Researcher: The target is a DUF1027 domain-containing protein from Mycoplasmatota.

Target sequence: MIIETDFGNFELIKDYKEAFDLQLFIDKYVDVAFDRYTYLVGDMSSEKLRIKGFNSDPKSPNGFKRIPDYLSESCNFNCGYYILKRIKNND

Starting nanobody, numbered sequentially: EVQLVESGGGLVQPGRSLTLSCAASGFTFEGYVSGWYRQAPGKQRELVAAILRTVLMYADSVKGRFTISRDNAKNSIYLQMNSLRPEDTALYYCAAVDYDNNNKIYWGQGTQVTVSS

Modelled complex:
């Protein structure tokens, strides 16, 4: 799934248990919090959407290689989650 | 009460175009998530495209070929389908989510699209 927004375009690269809800994502998006990140991970571990950003640097402590560890720690058993990757606007 | 009515389906050759339309009564598309699903025989129903305000969402298989739009004055959504392929053959459904009514999903009856030589 490709999502085109005023704050960037995204590819939905993972959607475990159909966790992605377009309206909830748009309503929860905070530009000062998320605009700098290439990857956004949404999870429903508390039955409320939490979104966390990860950058594209594989050596960063906040890099995308940390996503599996984040999900292991934050997403309880069978927690639904999704991963969005920010992509270029190539019209 | 609430009614979504699709139109514009048909039989077309590969590479051709169709425009699907969906008009709503008893419900207003503006401000709510709405879009198009499709179901081919023997397959699960899948999301094709959705729209919320200015935000557009497309399946990877249709991105660059299909365009969703909304006309608030006509209370309608549209799906412009270009470069049609045999694998686009399906029953196409209009759908909308009523977030003010317990996230109730309204469905149309569907319009058939058949892409065959």
């Amino acid at each position: 799934m490709i999502i085109e927004t005023d704050f960037g375009n995204f590819e939905l690269i993972k959607d475990y248990k159909e966790a992605f809800d377009l309206q909830l994502f748009i309503d929860k998006y905070v530009d000062v919090a998320f605009d700098r990140y290439t990857y956004l991970v949404g999870d429903m571990s508390s039955e409320k959407l939490r979104i966390k950003g990860f950058n594209s640097d594989p050596k960063s402590p906040n890099g995308f290689k940390r996503i599996p560890d984040y999900l292991s720690e934050s997403c309880n058993f069978n927690c639904g989650y999704y991963i969005l990757k920010r992509i270029k606007n190539n019209d | 009460e609430v009614q979504l009515v699709e139109s514009g389906g048909g039989l077309v050759q590969p590479g051709r175009s169709l425009t699907l339309s969906c008009a709503a009564s008893g419900f207003t598309f503006e401000g709510y998530v709405s879009g198009w699903y499709r179901q081919a025989p023997g397959k699960q129903r899948e999301l094709v495209a959705a729209i919320l305000r200015t935000v557009l969402m497309y399946a990877d298989s249709v991105k660059g070929r299909f365009t969703i739009s909304r006309d608030n004055a006509k209370n309608s959504i549209y799906l412009q389908m270009n470069s049609l392929r045999p694998e686009d053959t399906a029953l196409y459904y209009c759908a909308a989510v009523d977030y003010d009514n317990n996230n109730k999903i309204y469905w149309g009856q569907g319009t058939q699209v058949t892409v065959s030589s």

Modeller: All structures and binding effects here come from a prediction model, not from laboratory measurement.

Researcher: What do the nanobody mutations V33N, L52N and Y99T do?

Modeller: Predicted affinity falls sharply, so the starting design remains our template. Its Val33 in CDR1, Leu52 in CDR2 and Tyr99 in CDR3 all rest against target Gln23. Leu52 also meets target Ile26, and Tyr99 hydrogen-bonds to target Asp21. The mutant has no reliable pose, but polar or shorter replacements plausibly undo this packing against the target's helix.

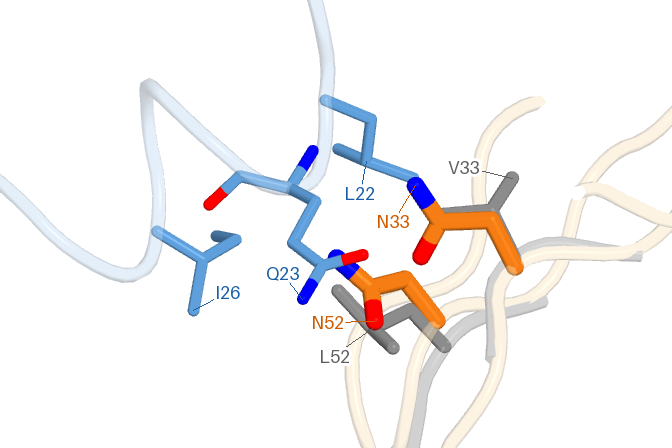
L52N and V33N are overlaid on the template's pose, with old side chains gray, new ones orange, and target Leu22, Gln23 and Ile26 blue. Only one of the repeated predictions is pictured each time, with dashes for its possible hydrogen bonds; the text follows the consensus of the predictions, so the two can differ.

Researcher: What about T54L with Y99T?

Modeller: It ranks far worse and cannot be placed with confidence. In the template, Thr54 in CDR2 hydrogen-bonds to target Asp6. Leucine has no hydroxyl to offer, and threonine at 99 probably lacks tyrosine's reach toward target Asp21, so either mutation could be costly.

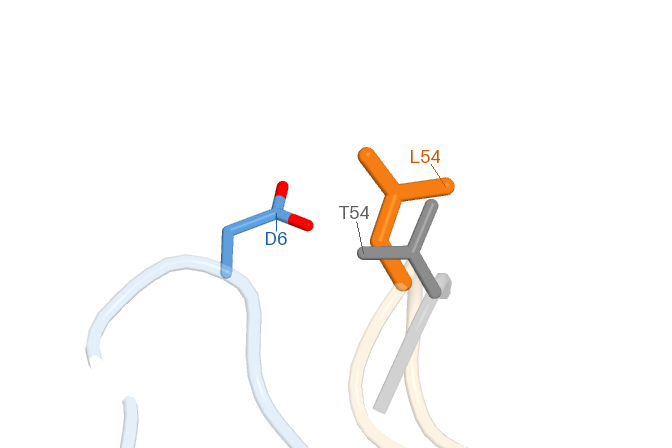
T54L is shown with target Asp6.

Researcher: And V55R, M57L and Y99L?

Modeller: Computed binding goes down steeply. In the template's CDR2, Val55 lies against target Thr5, Leu22 and Ile26, while Met57 nestles among target Met1, Ile3, Phe20 and Leu22. Arginine brings charge to this largely hydrophobic surface, and the leucines change the shape at 57 and remove the hydroxyl at 99. Without a dependable pose, these are only possible causes.

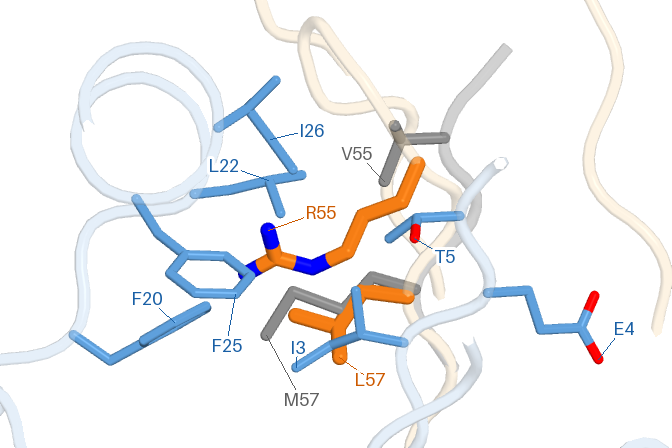
M57L and V55R are laid onto the template's pose near target Ile3, Thr5, Phe20, Leu22 and Ile26.

Researcher: How do T54V, L56P and Y58W fare?

Modeller: The predicted effect is strongly negative, and the pose is uncertain. The template's Leu56 and Tyr58 form main-chain hydrogen bonds with target Glu4 and Ile2, pairing CDR2 with a target strand. Proline lacks an amide hydrogen and could disrupt that pairing, though the bulkier tryptophan and the lost hydroxyl at 54 may contribute.

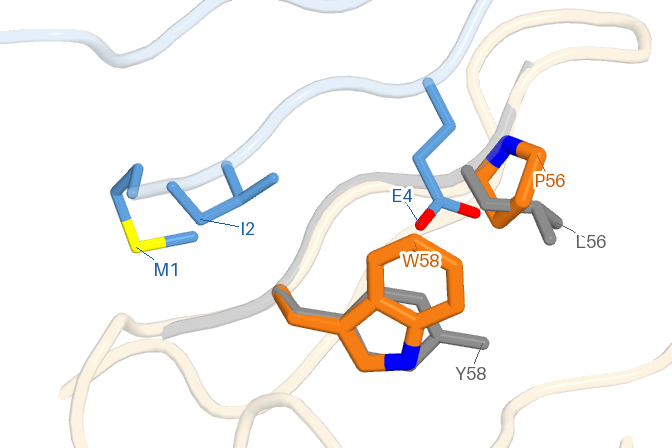
Y58W and L56P are superimposed on the template's pose beside target Met1, Ile2 and Glu4.

Researcher: What happens with V55L, M57E and Y58M?

Modeller: Predicted binding is much weaker, with no trustworthy placement. Glutamate would put a charge where binder Met57 meets target Ile3, Phe20 and Leu22, and burying a carboxylate is expensive. That is a likely cause, but it cannot be separated from enlarging Val55 or removing the ring of Tyr58.

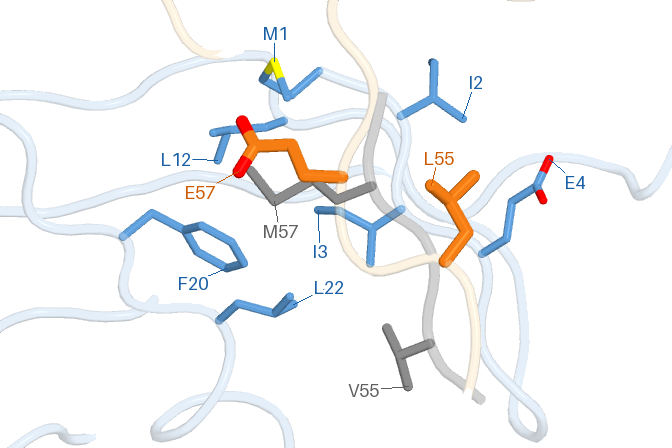
M57E and V55L are mapped onto the template's pose among target Met1, Ile3, Phe20 and Leu22.

Researcher: And L52F with M57V?

Modeller: This mutant ranks far worse, and its position is unresolved. Both binder sites stay hydrophobic, so shape may matter. Phenylalanine could crowd target Gln23 and Ile26, while valine has less reach than methionine toward target Phe20.

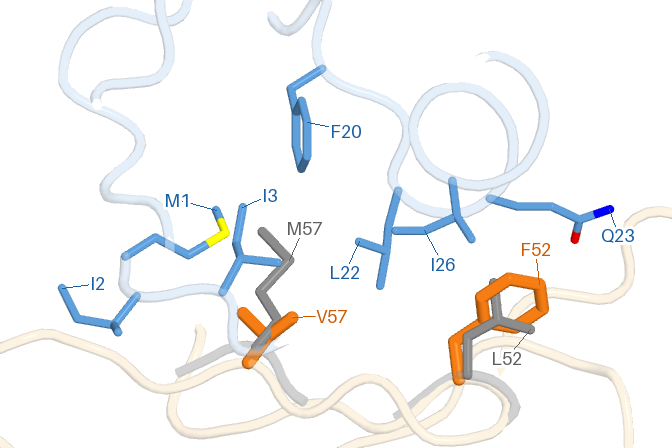
M57V and L52F appear with target Ile3, Phe20, Leu22, Gln23 and Ile26.

Researcher: What comes of R53L and T54Y?

Modeller: Predicted affinity falls a long way. The template's Arg53 forms a salt bridge with target Asp27, and neighbouring Thr54 bonds to target Asp6. Leucine cannot keep the bridge, and tyrosine carries its hydroxyl much farther out. Both polar links may fail, although no convincing pose emerges to show it.

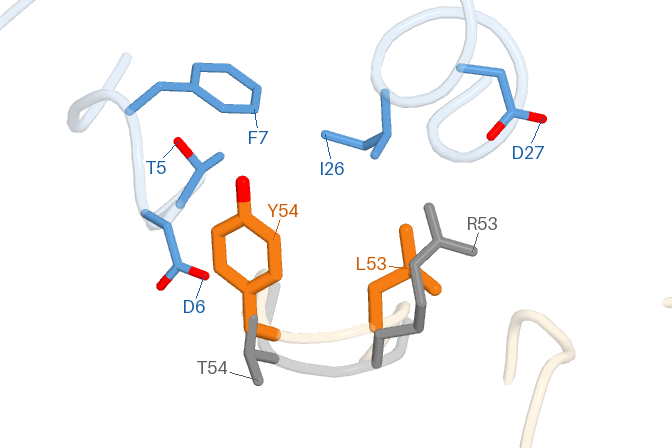
R53L and T54Y are overlaid on the template's pose near target Asp6, Phe7 and Asp27.

Researcher: How about V33N with Y58M?

Modeller: Computed binding goes far down, without a settled pose. Asparagine may fit target Gln23 less well than valine does. Binder Tyr58 bonds to target Ile2 through its backbone, which methionine could also do, so that contact alone would not explain a loss.

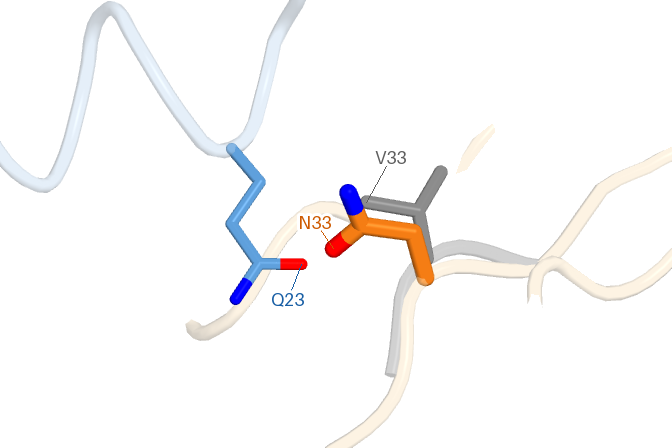
V33N is laid onto the template's pose beside target Gln23.

Researcher: What do Y99R and I105T do?

Modeller: Predicted affinity rises sharply, and this mutant becomes the template. In CDR3, Arg99 still leans on target Gln23 but lacks tyrosine's hydrogen bond to target Asp21. Binder position 105 has no lasting target contact before or after. A positive charge near Asp21 may help, but the contacts do not explain the gain, and neither mutation can take sole credit.

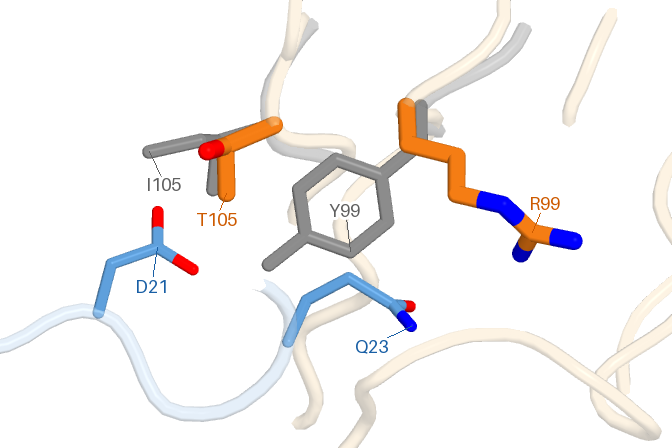
Y99R and I105T are shown with target Asp21 and Gln23.

Researcher: On that template, what about L52T, Y58V and A59I?

Modeller: The predicted effect is heavily negative, leaving no credible pose. Threonine may be too short to replace binder Leu52 against the target helix. Ala59 only grazes target Met1, and branched side chains at 58 and 59 might disturb the adjacent strand pairing.

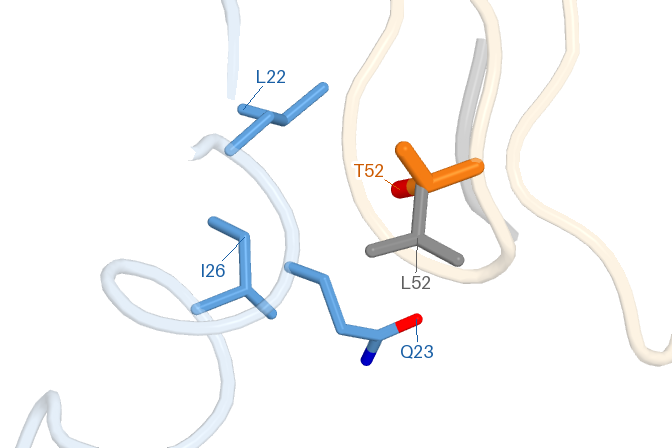
L52T is superimposed on the template's pose with target Leu22, Gln23 and Ile26.

Researcher: And L56H with R99Q?

Modeller: It ranks far worse. Yet His56 keeps the backbone bond to target Glu4, and Gln99 stays against target Gln23, even adding a hydrogen bond to it. These contacts leave the drop unexplained, though losing arginine's charge is one possibility.

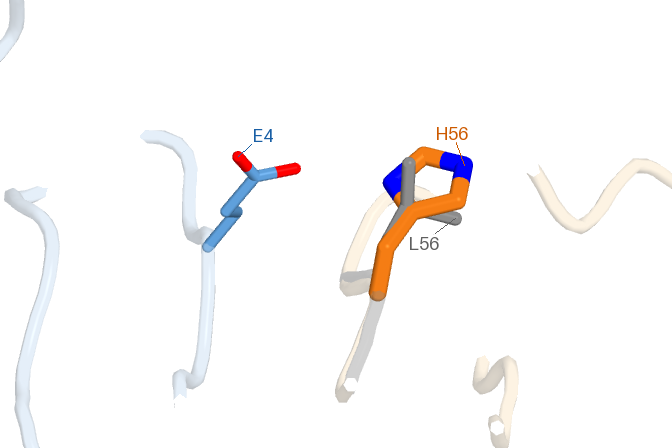
L56H appears beside target Glu4.

Researcher: What about L56I with R99Y?

Modeller: Predicted binding is much weaker, and the placement is unreliable. Isoleucine generally suits strands and could keep the backbone bond to target Glu4. That casts suspicion on restoring tyrosine beside target Gln23, without isolating it.

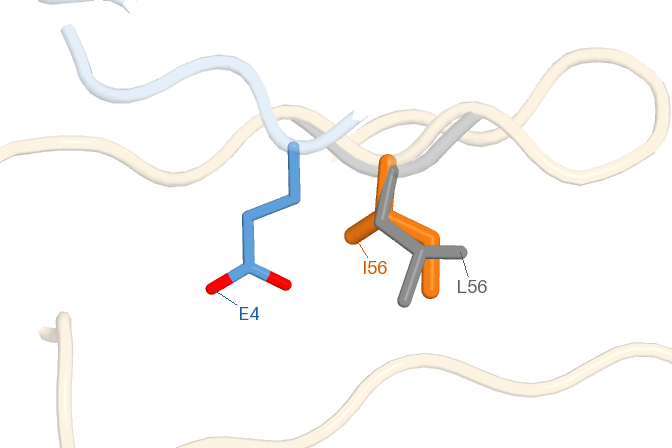
L56I is drawn with target Glu4.

Researcher: How do R53M, V55K and A59F turn out?

Modeller: Computed binding goes down greatly, with no clear pose. In this template, Arg53 only brushes target Gln23, Ile26 and Asp27, and Ala59 only skims target Met1. Val55 sits against target Thr5 and Ile26, where a long, charged lysine may fit poorly. The charge lost at 53 and bulk added at 59 could also matter.

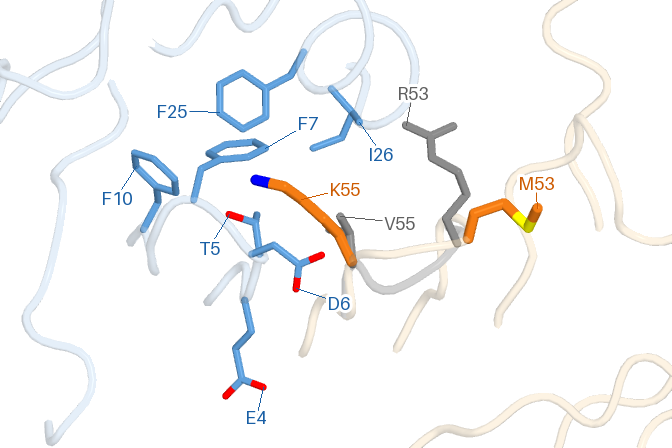
V55K and R53M are mapped onto the template's pose near target Thr5, Asp6 and Ile26.

Researcher: What follows from G31Y and V33Q in CDR1?

Modeller: Predicted affinity is about unchanged, so the template stays. Gly31 lightly touches target Gln23, whereas Tyr31 finds no consistent partner. Gln33 meets target Leu22 in place of valine's contact with Gln23, and binder Val55 also picks up Leu22. This part of the interface seems to tolerate some rearrangement.

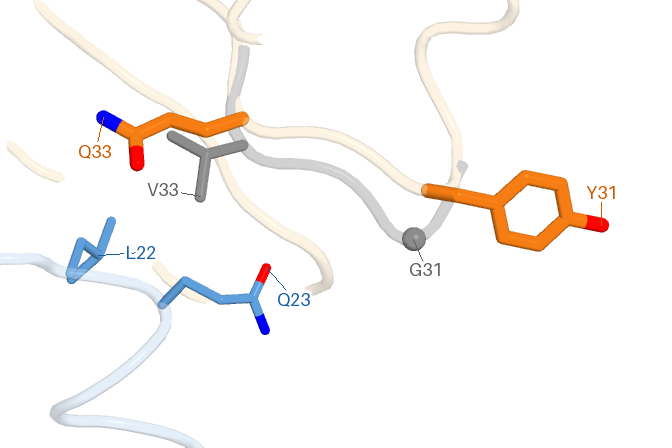
V33Q and G31Y appear with target Leu22 and Gln23.

Researcher: And T54K with N103R?

Modeller: It ranks about the same, and neither mutation is kept. Lys54 gives up the hydrogen bond to target Asp6 and merely grazes target Glu4. In CDR3, Arg103 turns a glancing contact with target Asp21 into a salt bridge. A loss and a gain may cancel, or both may be minor.

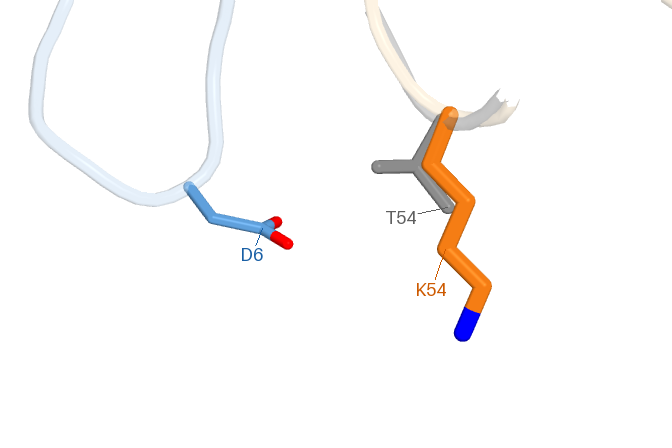
T54K is shown beside target Asp6.

Researcher: What do Y32R, V55T and V97I do?

Modeller: Computed binding goes up, and all three enter the template. Thr55, similar in shape to valine, keeps the packing against target Thr5 and Ile26. Binder positions 32 in CDR1 and 97 in CDR3 make no persistent target contact in either design. Elsewhere, Arg99 gains a salt bridge with target Asp21, so the mutations may help indirectly by positioning CDR3.

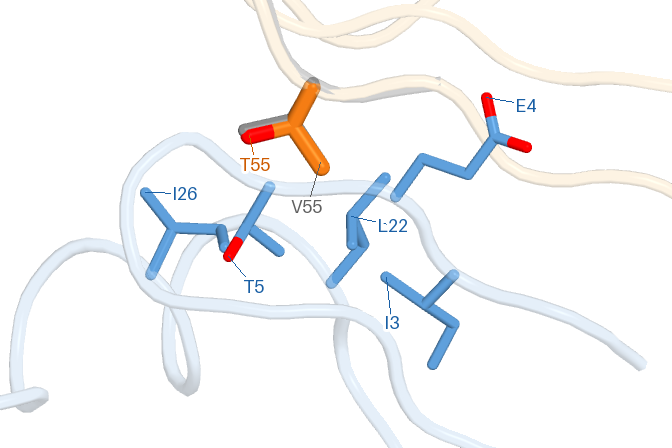
V55T is drawn among target Ile3, Glu4, Thr5, Leu22 and Ile26.

Researcher: How about L56R, M57V and R99S?

Modeller: Predicted binding is weaker. Arg56 preserves the backbone bond to target Glu4, and Val57 retains target Met1, Ile3 and Leu22 but no longer reaches Phe20. Ser99 loses the bridge to target Asp21 and scarcely meets Gln23, which binder Val33 also releases. Binder Tyr58 gains contact with target Glu4, apparently too little to compensate.

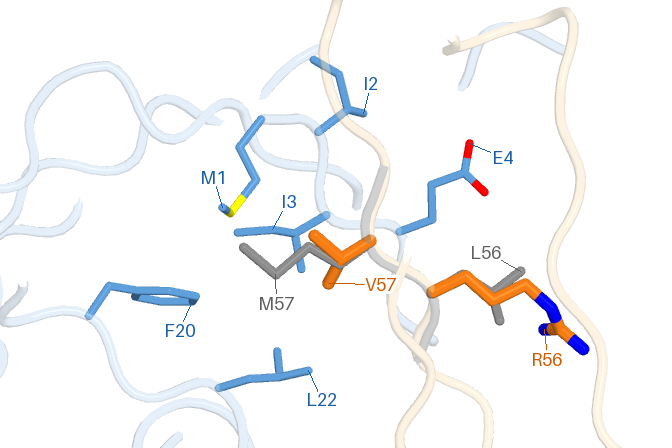
M57V and L56R appear with target Met1, Ile3, Glu4, Phe20 and Leu22.

Researcher: And G31E, T54L and R99T?

Modeller: Predicted affinity falls steeply. Glu31, like glycine, only skims target Gln23. Leu54 loses the hydrogen bond to target Asp6 and just brushes Glu4, while Thr99 loses the bridge to target Asp21 and most contact with Gln23. Giving up both aspartate links plausibly drives the decline.

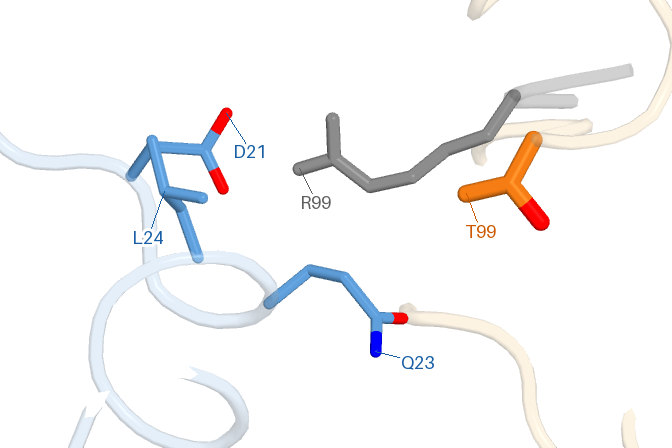
R99T is shown with target Asp21, Gln23 and Leu24.

Researcher: Which design ranks best overall?

Modeller: The template carrying Y32R, V55T, V97I, Y99R and I105T. It ranks far better than the start, and its interface is predicted with moderate confidence.

Final sequence: EVQLVESGGGLVQPGRSLTLSCAASGFTFEGRVSGWYRQAPGKQRELVAAILRTTLMYADSVKGRFTISRDNAKNSIYLQMNSLRPEDTALYYCAAIDRDNNNKTYWGQGTQVTVSS

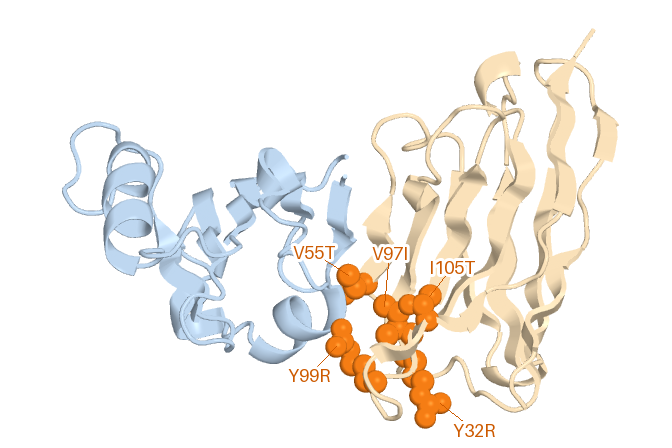
The whole final complex shows the target in pale blue, the binder in pale orange, and side chains that differ from the start as orange spheres.

Researcher: What does this target want from a binder?

Modeller: The predictions favor a CDR2 that pairs with the target strand, through the backbones of binder positions 56 and 58 against target Glu4 and Ile2. Around that, they favor a long, flexible hydrophobic side chain like Met57 reaching target Phe20 and its neighbours, aliphatic Leu52 against the helix, and compact threonine or valine at 55. In the framework, Leu47 and Asp60 meet target Met1, and Lys63 bridges to target Glu4, though none is varied.

The modelled interface also gives the target's aspartates partners: binder Thr54 for Asp6, Arg53 for Asp27 and Arg99 for Asp21. Every mutant replacing Arg99 ranks worse, suggesting a need for length and positive charge there. Binder position 33 appears to accept valine or glutamine.

The predictions argue against proline in the paired strand, charge at 55 or 57, and short side chains at 52 or 99. Since the mutations all come in combinations, each of these preferences remains an inference.